Mutational analysis of a minibinder against a phage tail assembly protein

The target was a phage tail assembly protein from an unclassified Mesorhizobium.

Target sequence: MADPEESAPKTARVVSSAPREKMVPLEFEVEFDGKTWTEVRIRRVSGKEVEDYMEALGRGERPMPPMFDFPLEIYEAMDDDDRLAIDEAVIPFLPRRLKAAAEQSPPAAGLTSDS

Starting binder sequence: DEEMRQYEFKIFENFLLFLLARQSIREYHKSDRRSRRGKDLIRRGRRLFDKMRDILDDLNDKYRRHRHRFDPDLAEILADLQRYFDEIRRLLRQ

Here is the predicted structure of the unmutated complex.
């Protein structure tokens, strides 16, 4: 049986028919680090990427939330209209656990309804 | 360890709740506010705002109790979350 031990490193990759990323064009270009940014990438994230983000928070760092695949400096500098567009566009890429938590009613509100 | 991981997750959750709440409230402002969709949007926005408040209160309470265990820069992260909360509160007044 053939053994691909001399081939590329073993890497697991999600296979999906639905898009896992999106390029969002900027209405107002941003220059940063010798590069002109005309668009940014947003994407779905792995469990490991979420954990790495949380670990950076625990170290007192200000990491970029992993769905935003671009430097924090770009996010802070972009036009407010572009930021709002990106923030809205990222919603479908948020981890489903957090979307589900957002849909849960507060216990007090549910009890008052009794129905 | 486990308590700290839950704390970090709540920070992340609170930021994501901010994105969701702002989206709902801004869509409400663009909608026919008396329509079923408009009423659903603002109801969702207020529900998310209430969850943000509950989480932020819990984060601040835990920070005060365990101050010596947390990195000092965490206070800046909590201040950011407070600013997000205040932004949603302002949007709800419009």
């Amino acid at each position: 049986m053939a053994d691909p031990e001399e081939s590329a490193p073993k890497t697991a990759r999600v296979v999906s028919s639905a898009p896992r990323e999106k390029m969002v064009p900027l209405e107002f270009e941003v220059e940063f680090d010798g590069k002109t940014w005309t668009e940014v990438r947003i994407r779905r994230v792995s469990g490991k990427e979420v954990e790495d983000y949380m670990e950076a928070l625990g170290r007192g760092e200000r990491p970029m939330p992993p769905m935003f695949d671009f430097p924090l400096e770009i996010y802070e500098a972009m036009d407010d209209d572009d930021r709002l567009a990106i923030d809205e566009a990222v919603i479908p890429f948020l981890p489903r656990r957090l979307k589900a938590a957002a849909e849960q009613s507060p216990p007090a509100a549910g009890l008052t309804s009794d129905s | 360890d486990e308590e700290m991981r839950q704390y970090e997750f709540k920070i992340f959750e609170n930021f994501l709740l901010f994105l969701l709440a702002r989206q709902s409230i801004r869509e409400y402002h663009k909608s026919d506010r008396r329509s079923r969709r408009g009423k659903d949007l603002i109801r969702r926005g207020r529900r998310l705002f209430d969850k943000m408040r509950d989480i932020l209160d819990d984060l601040n309470d835990k920070y005060r109790r365990h101050r010596h265990r947390f990195d000092p820069d965490l206070a800046e992260i909590l201040a950011d979350l407070q600013r997000y909360f205040d932004e949603i509160r302002r949007l709800l007044r419009q």

All structures, and the effect of each mutation on binding, were computed rather than measured.

(1) R26Y replaced an arginine in binder helix 1 that lay against target Leu84. Predicted binding was reduced relative to the starting design. Tyr26 rested on target Glu88 instead, and binder Lys51 lost its hydrogen bond to the backbone of target Ala101. A positive side chain probably suited this acidic stretch of the target better than a neutral ring.

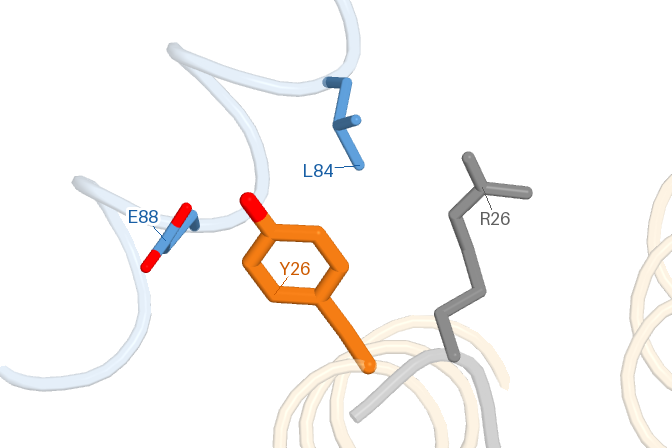
R26Y near target Leu84 and Glu88, with the old side chain in gray, the new one in orange and target residues in blue. Only one of the repeated predictions is pictured each time, with dashes for its possible hydrogen bonds; the text goes by what most predictions agree on, which may be fewer bonds.

(2) F12Y/R22H altered two residues of helix 1. Phe12 sat among target Val50, Tyr53, Met67 and Leu98, while Arg22 touched target Leu84 and formed a salt bridge with Asp87. The mutant ranked far below the starting design and could not be placed reliably on the target. Burying a hydroxyl among nonpolar residues, losing the salt bridge, or both may have been responsible.

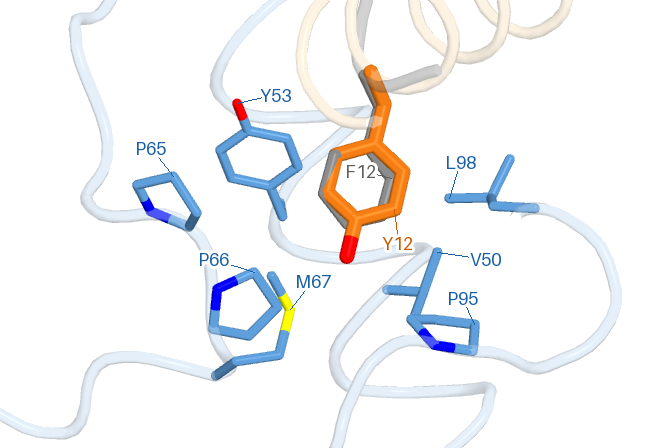
F12Y overlaid on the earlier design's pose, among target Val50, Tyr53, Met67 and Leu98.

(3) E8R/R26E reversed two charges in helix 1, where Glu8 contacted target Met54 and Gly58 and Arg26 contacted target Leu84. The pair was expected to hurt binding. Arg8 kept both contacts and added target Leu57, whereas Glu26 only grazed Leu84. Placing a negative charge near target Asp87 and Glu88 was a plausible cost, although the two mutations were not separated.

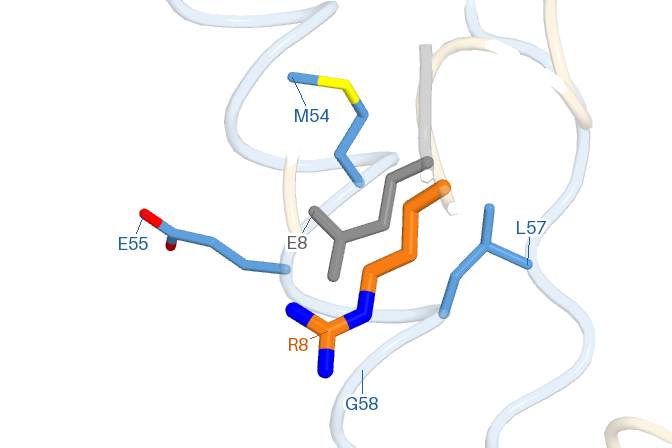
E8R beside target Met54, Glu55, Leu57 and Gly58.

(4) E8R/L16F combined the same replacement of Glu8, next to target Met54 and Gly58, with a change at binder Leu16, which leaned on target Leu94 and Leu98. Predicted binding fell sharply, and no dependable arrangement of the complex emerged. A phenyl ring may have been too bulky for position 16, but a contribution from Arg8 could not be excluded.

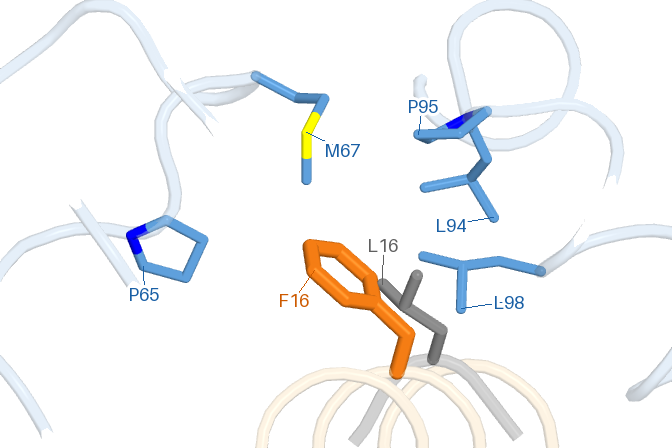
L16F with target Met67, Leu94, Pro95 and Leu98.

(5) E13L replaced a helix 1 glutamate that scarcely reached target Ala101. This mutant came out ahead of the starting design in the prediction and became the best design so far. Leu13 settled against target Ala101 and Ala102, although binder Lys51 lost its contact with Ala102. The two alanines offered a nonpolar surface that leucine could presumably cover without the cost of stripping water from a carboxylate.

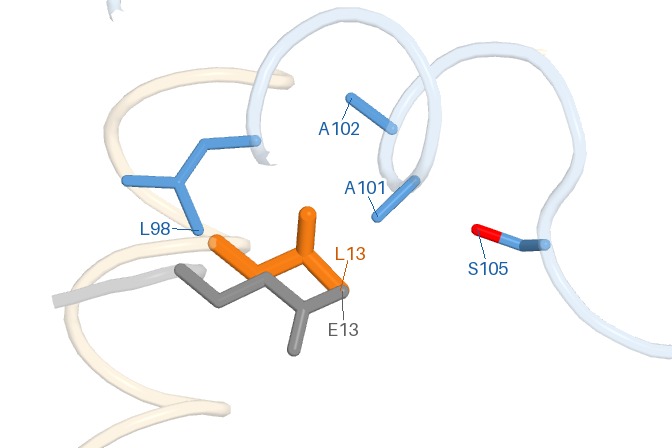
E13L facing target Leu98, Ala101 and Ala102.

(6) L20M/D73G was added to the E13L design. Leu20 in helix 1 contacted target Ile91 and Lys99, and Asp73 in helix 3 lay against Gly60 in a target loop. Predicted binding improved, and both mutations were carried forward. Met20 reached target Leu94, Ala102 and Glu103, Gly73 barely met Gly60, and binder Leu13 gained target Leu98, while binder Arg26 left target Leu84. The flexibility of methionine or reduced crowding at the loop could each have helped.

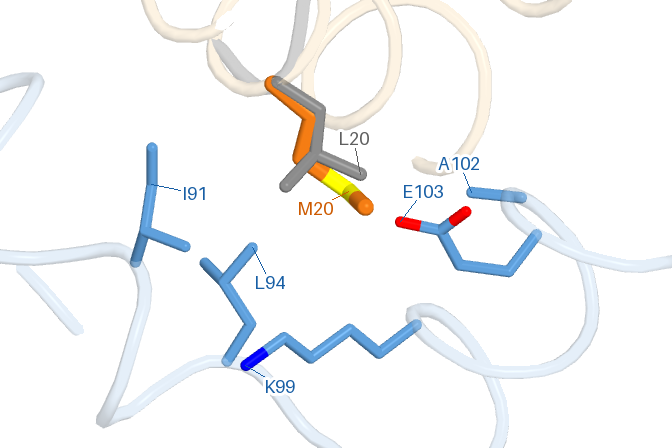
L20M among target Ile91, Leu94, Lys99, Ala102 and Glu103.

(7) M20F/R22M changed binder Met20, which touched target Leu94, Ala102 and Glu103, and binder Arg22, which lay on target Leu84 and paired with Asp87. The mutant was expected to be a much weaker binder than the best design so far. Phe20 contacted target Ile91, Leu94, Lys99 and Ala102, but Met22 only brushed Leu84 and Asp87. Binder Lys51 also lost its hydrogen bond to target Ala101. The missing salt bridge was a likely cause, though the rigid ring may also have disturbed its neighbors.

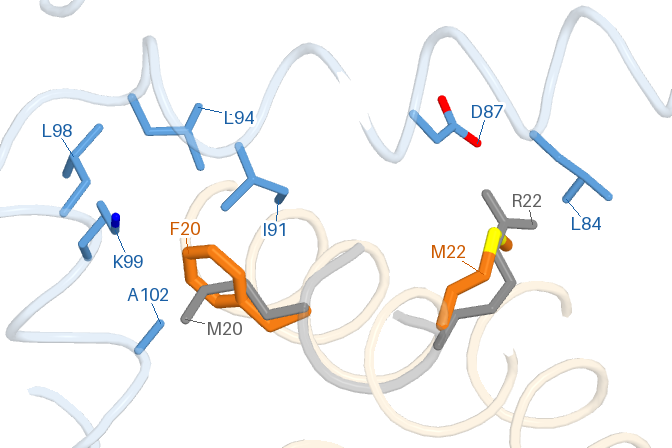
M20F/R22M with target Leu84, Asp87, Ile91, Leu94, Lys99 and Ala102.

(8) L19K put a positive charge in place of a helix 1 leucine that rested against target Asp87. It ranked far lower than the best design so far, and the model found no convincing binding mode. Despite the nearby aspartate, the site also bordered nonpolar target Phe68, Val90 and Ile91, which probably made it a poor place to bury an amino group.

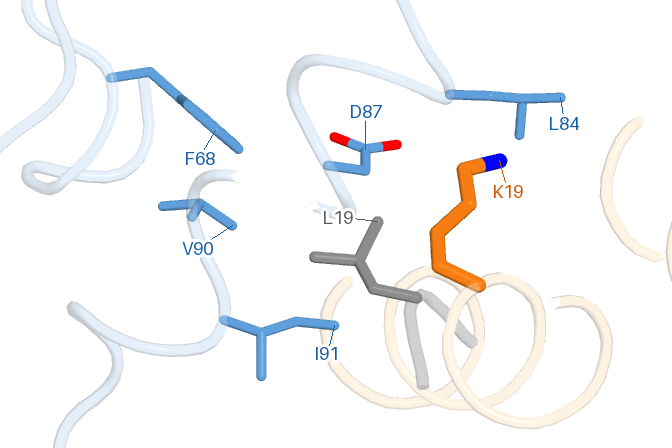
L19K near target Phe68, Asp87, Val90 and Ile91.

(9) M4W/I11Q affected the early turns of helix 1, where Met4 touched target Gly58 and Ile11 touched target Leu57. Predicted binding was greatly reduced. Trp4 made no consistent contact with the target, and Gln11 hardly engaged Leu57. Poorer nonpolar coverage of the end of this target helix seemed the likely reason, with the share of each mutation unresolved.

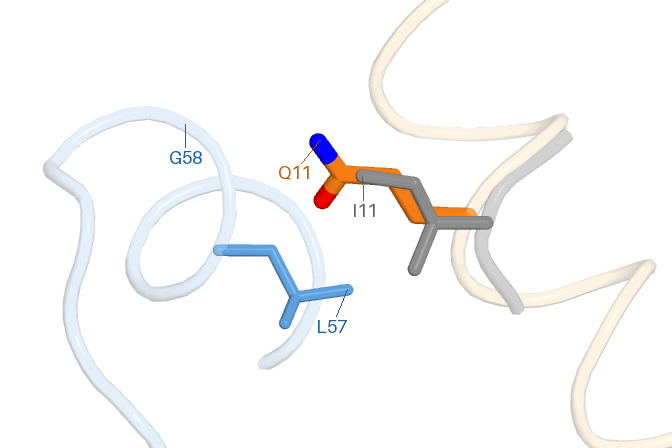
I11Q next to target Leu57 and Gly58.

(10) L17V/L19A shortened two leucines of helix 1, Leu17 on target Ala102 and Leu19 on target Asp87. The mutant came out far behind in the prediction, and its position on the target was uncertain. The smaller side chains may have left gaps at the interface, and valine, which is branched close to the backbone, may also have destabilized the helix.

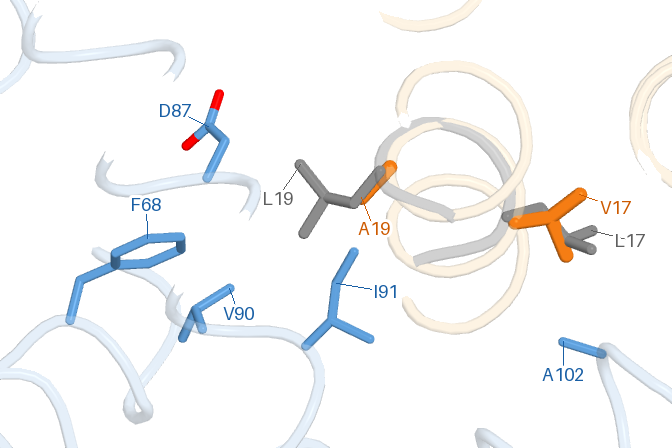
L17V/L19A superimposed on the earlier design's pose, with target Phe68, Asp87, Ile91 and Ala102.

(11) F9V/F15S removed two rings from helix 1. Phe9 contacted target Met54, Leu98 and Ala101, and Phe15 lay on Pro65 and Phe68 in a target loop. Together the mutations were expected to hurt severely, and no trustworthy complex was obtained. Valine and serine probably could not replace the broad nonpolar surface of the rings, although neither change was examined alone.

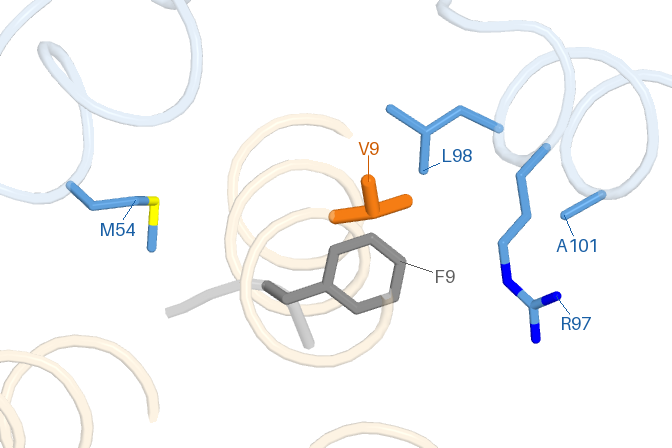
F9V among target Met54, Arg97, Leu98 and Ala101.

(12) L13W/M20E replaced binder Leu13, which covered target Leu98, Ala101 and Ala102, and binder Met20, which touched target Leu94, Ala102 and Glu103. A much weaker binder was predicted. Trp13 retained the alanines but lost Leu98. Glu20 contacted target Ile91 and Leu94 and formed a salt bridge with Lys99, yet sat close to the like charge of Glu103. An ill-fitting tryptophan, charge repulsion or their combination may have outweighed the new ion pair.

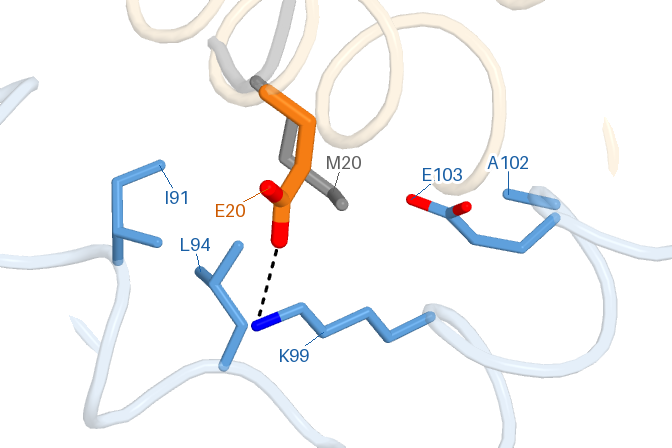
M20E with target Ile91, Leu94, Lys99 and Glu103.

(13) D80Q neutralized a helix 3 aspartate that formed a salt bridge with target Arg62. Predicted binding was essentially unchanged, and the mutation was not kept. Gln80 had no persistent partner on the target. The salt bridge therefore appeared to add little, as is common for ion pairs that compete with surrounding water.

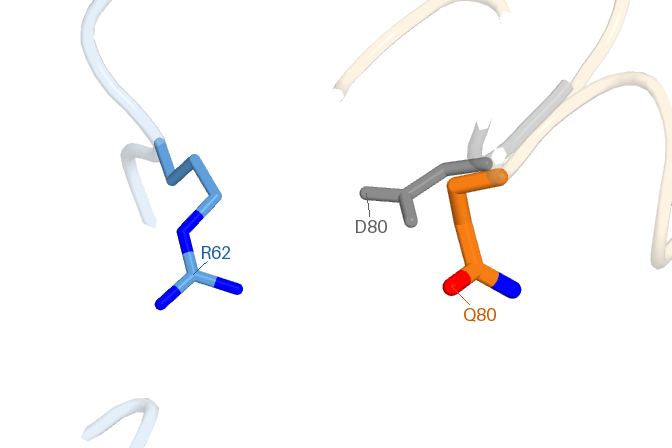
D80Q opposite target Arg62.

(14) F12M/K51H changed binder Phe12, which sat among target Val50, Tyr53, Met67 and Leu98, and Lys51 in helix 2, which touched target Ala102 and hydrogen-bonded to the backbone of Ala101 and Gln104. The mutant ranked about level with the best design so far and was not adopted. Met12 occupied the same site, exchanging target Met67 for Met54, while His51 bonded to the backbone of target Ala102 and touched Pro106. Each replacement seemed to preserve much of the original role.

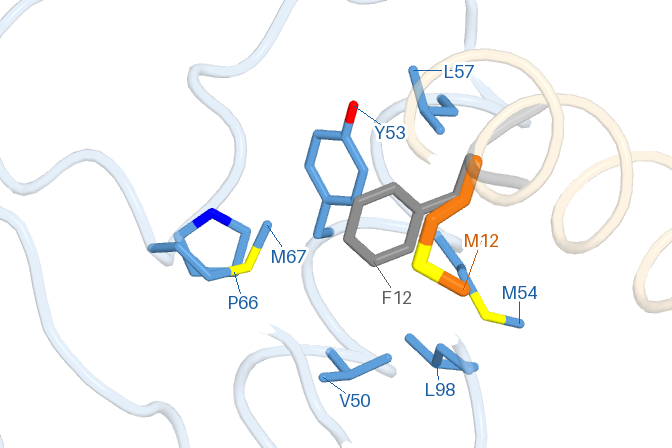
F12M surrounded by target Val50, Tyr53, Met54, Met67 and Leu98.

(15) G73N restored a side chain near the start of helix 3, where glycine made only glancing contact with target Gly60. Predicted binding was reduced. Asn73 pressed against Gly60 and binder Glu8 gained a hydrogen bond to the backbone of target Gly58, but binder Ile77 lost target Leu57 and binder Leu13 lost target Leu98. A side chain here may have kept the binder from seating closely, consistent with the result for L20M/D73G.

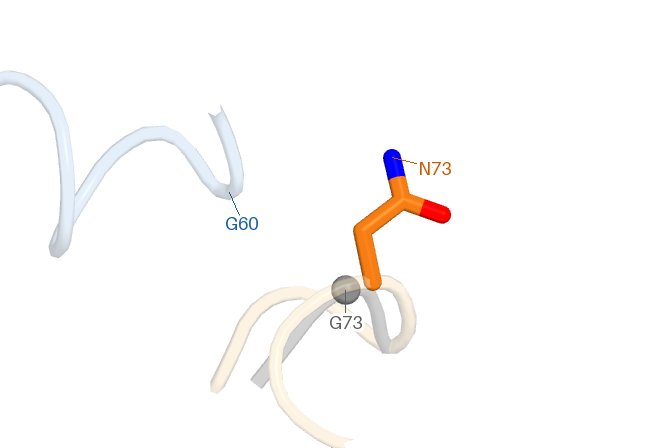
G73N beside target Gly60.

(16) F12R/R26N replaced binder Phe12, in its site between target Val50, Tyr53, Met67 and Leu98, and binder Arg26, which in the best design so far formed a salt bridge with target Glu88. The mutant fell far behind in the prediction and had no well-defined placement. A charge in the nonpolar site was probably costly, and losing the salt bridge may have added to the penalty.

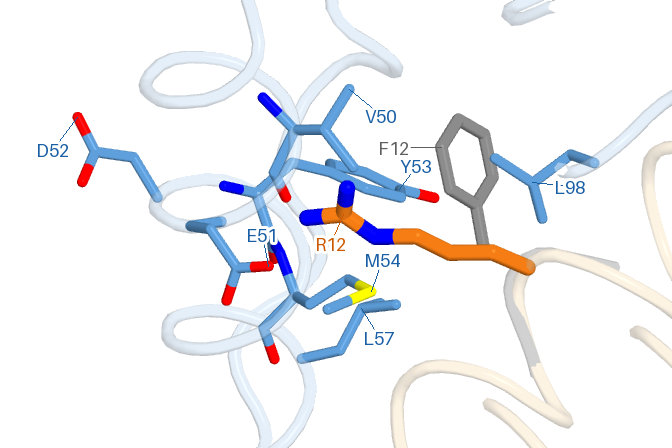
F12R mapped onto the earlier design's pose, near target Val50, Tyr53, Met54 and Leu98.

(17) E8Y/M20E altered binder Glu8, on target Met54 and Gly58, and binder Met20, on target Leu94, Ala102 and Glu103. Predicted binding stayed about the same, so neither mutation was retained. Tyr8 added target Leu57, whereas Glu20 kept only Leu94. A gain at one site may have offset a loss at the other. Glu20 was thus tolerated in this setting, suggesting that Trp13 contributed to the decline of L13W/M20E.

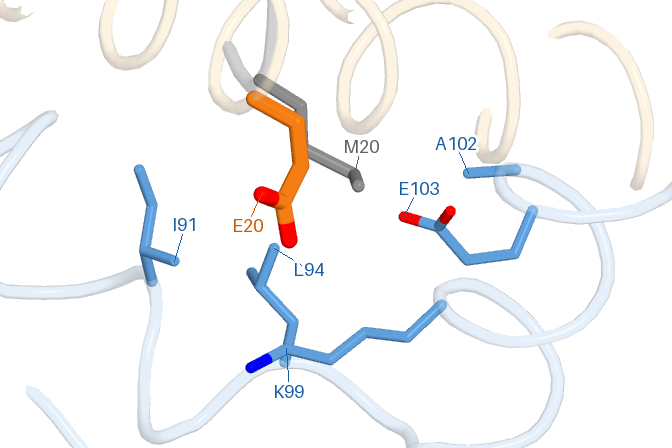
M20E alongside target Leu94, Lys99, Ala102 and Glu103.

(18) L16A/L74I changed Leu16 in helix 1, which contacted target Leu94 and Leu98, and Leu74 in helix 3, which skimmed target Leu57, Gly58 and Gly60. The mutant ranked higher and became the best design so far. Ala16 still touched both leucines, and Ile74 rested on Gly60. Binder Phe9, Leu19 and Glu76 gained contacts with target Arg97, Ile91 and Arg62, respectively. Alanine may have let helix 1 sit closer, or isoleucine may have fitted the loop better; their effects were not isolated.

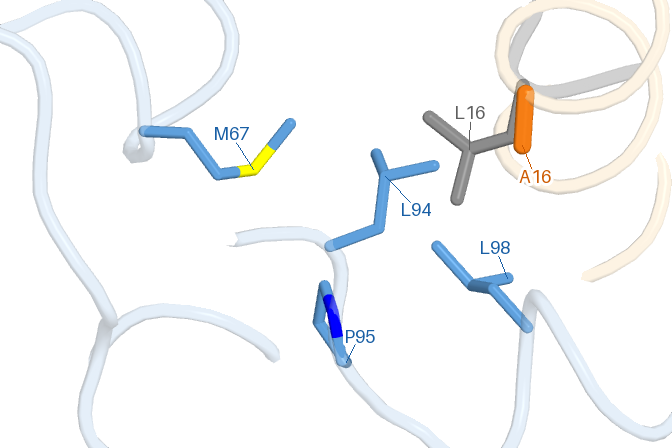
L16A facing target Met67, Leu94, Pro95 and Leu98.

The best design overall carried E13L/L16A/L20M/D73G/L74I. It ranked far above the starting design, and its interface was predicted with confidence.

Final binder sequence: DEEMRQYEFKIFLNFALFLMARQSIREYHKSDRRSRRGKDLIRRGRRLFDKMRDILDDLNDKYRRHRHRFDPGIAEILADLQRYFDEIRRLLRQ

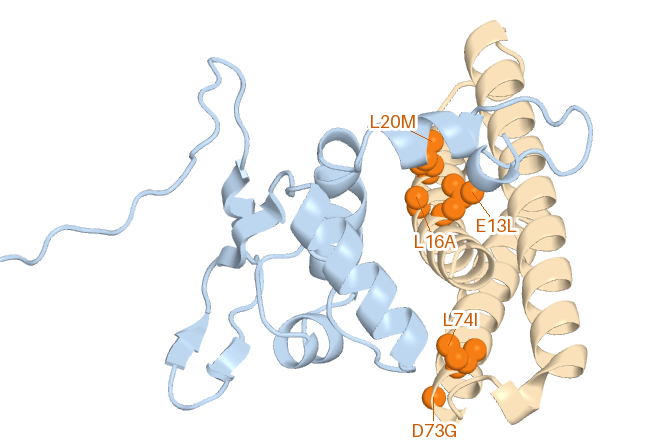
The final complex, with the target in pale blue, the binder in pale orange and side chains that differ from the start as orange spheres.

The predictions favored an interface carried by a nonpolar face of binder helix 1, with phenylalanine at positions 9, 12 and 15 and aliphatic side chains at 11, 13, 17 and 19. Leucine at 13 was the only gain traced to a single mutation. Paired mutations supported a small residue at 16 and methionine at 20, and suggested that methionine could also serve at 12. Toward the end of that helix, arginines at 22 and 26 complemented target Asp87 and Glu88. In helix 3, glycine was preferred at 73, beside target Gly60, and isoleucine at 74 accompanied a gain, whereas the salt bridge from Asp80 was dispensable. In helix 2, either lysine or histidine at 51 could bond to the target backbone.

Taken singly, lysine at binder position 19, tyrosine at 26 and asparagine at 73 were disfavored. The paired mutants argued, less directly, against polar or charged groups at 11, 12 and 15, larger rings at 4, 13, 16 and 20, shorter side chains at 9, 17 and 19, and removal of Arg22. Overall, the predictions favored closely fitting nonpolar side chains in the center of the interface, with complementary charges at its edge.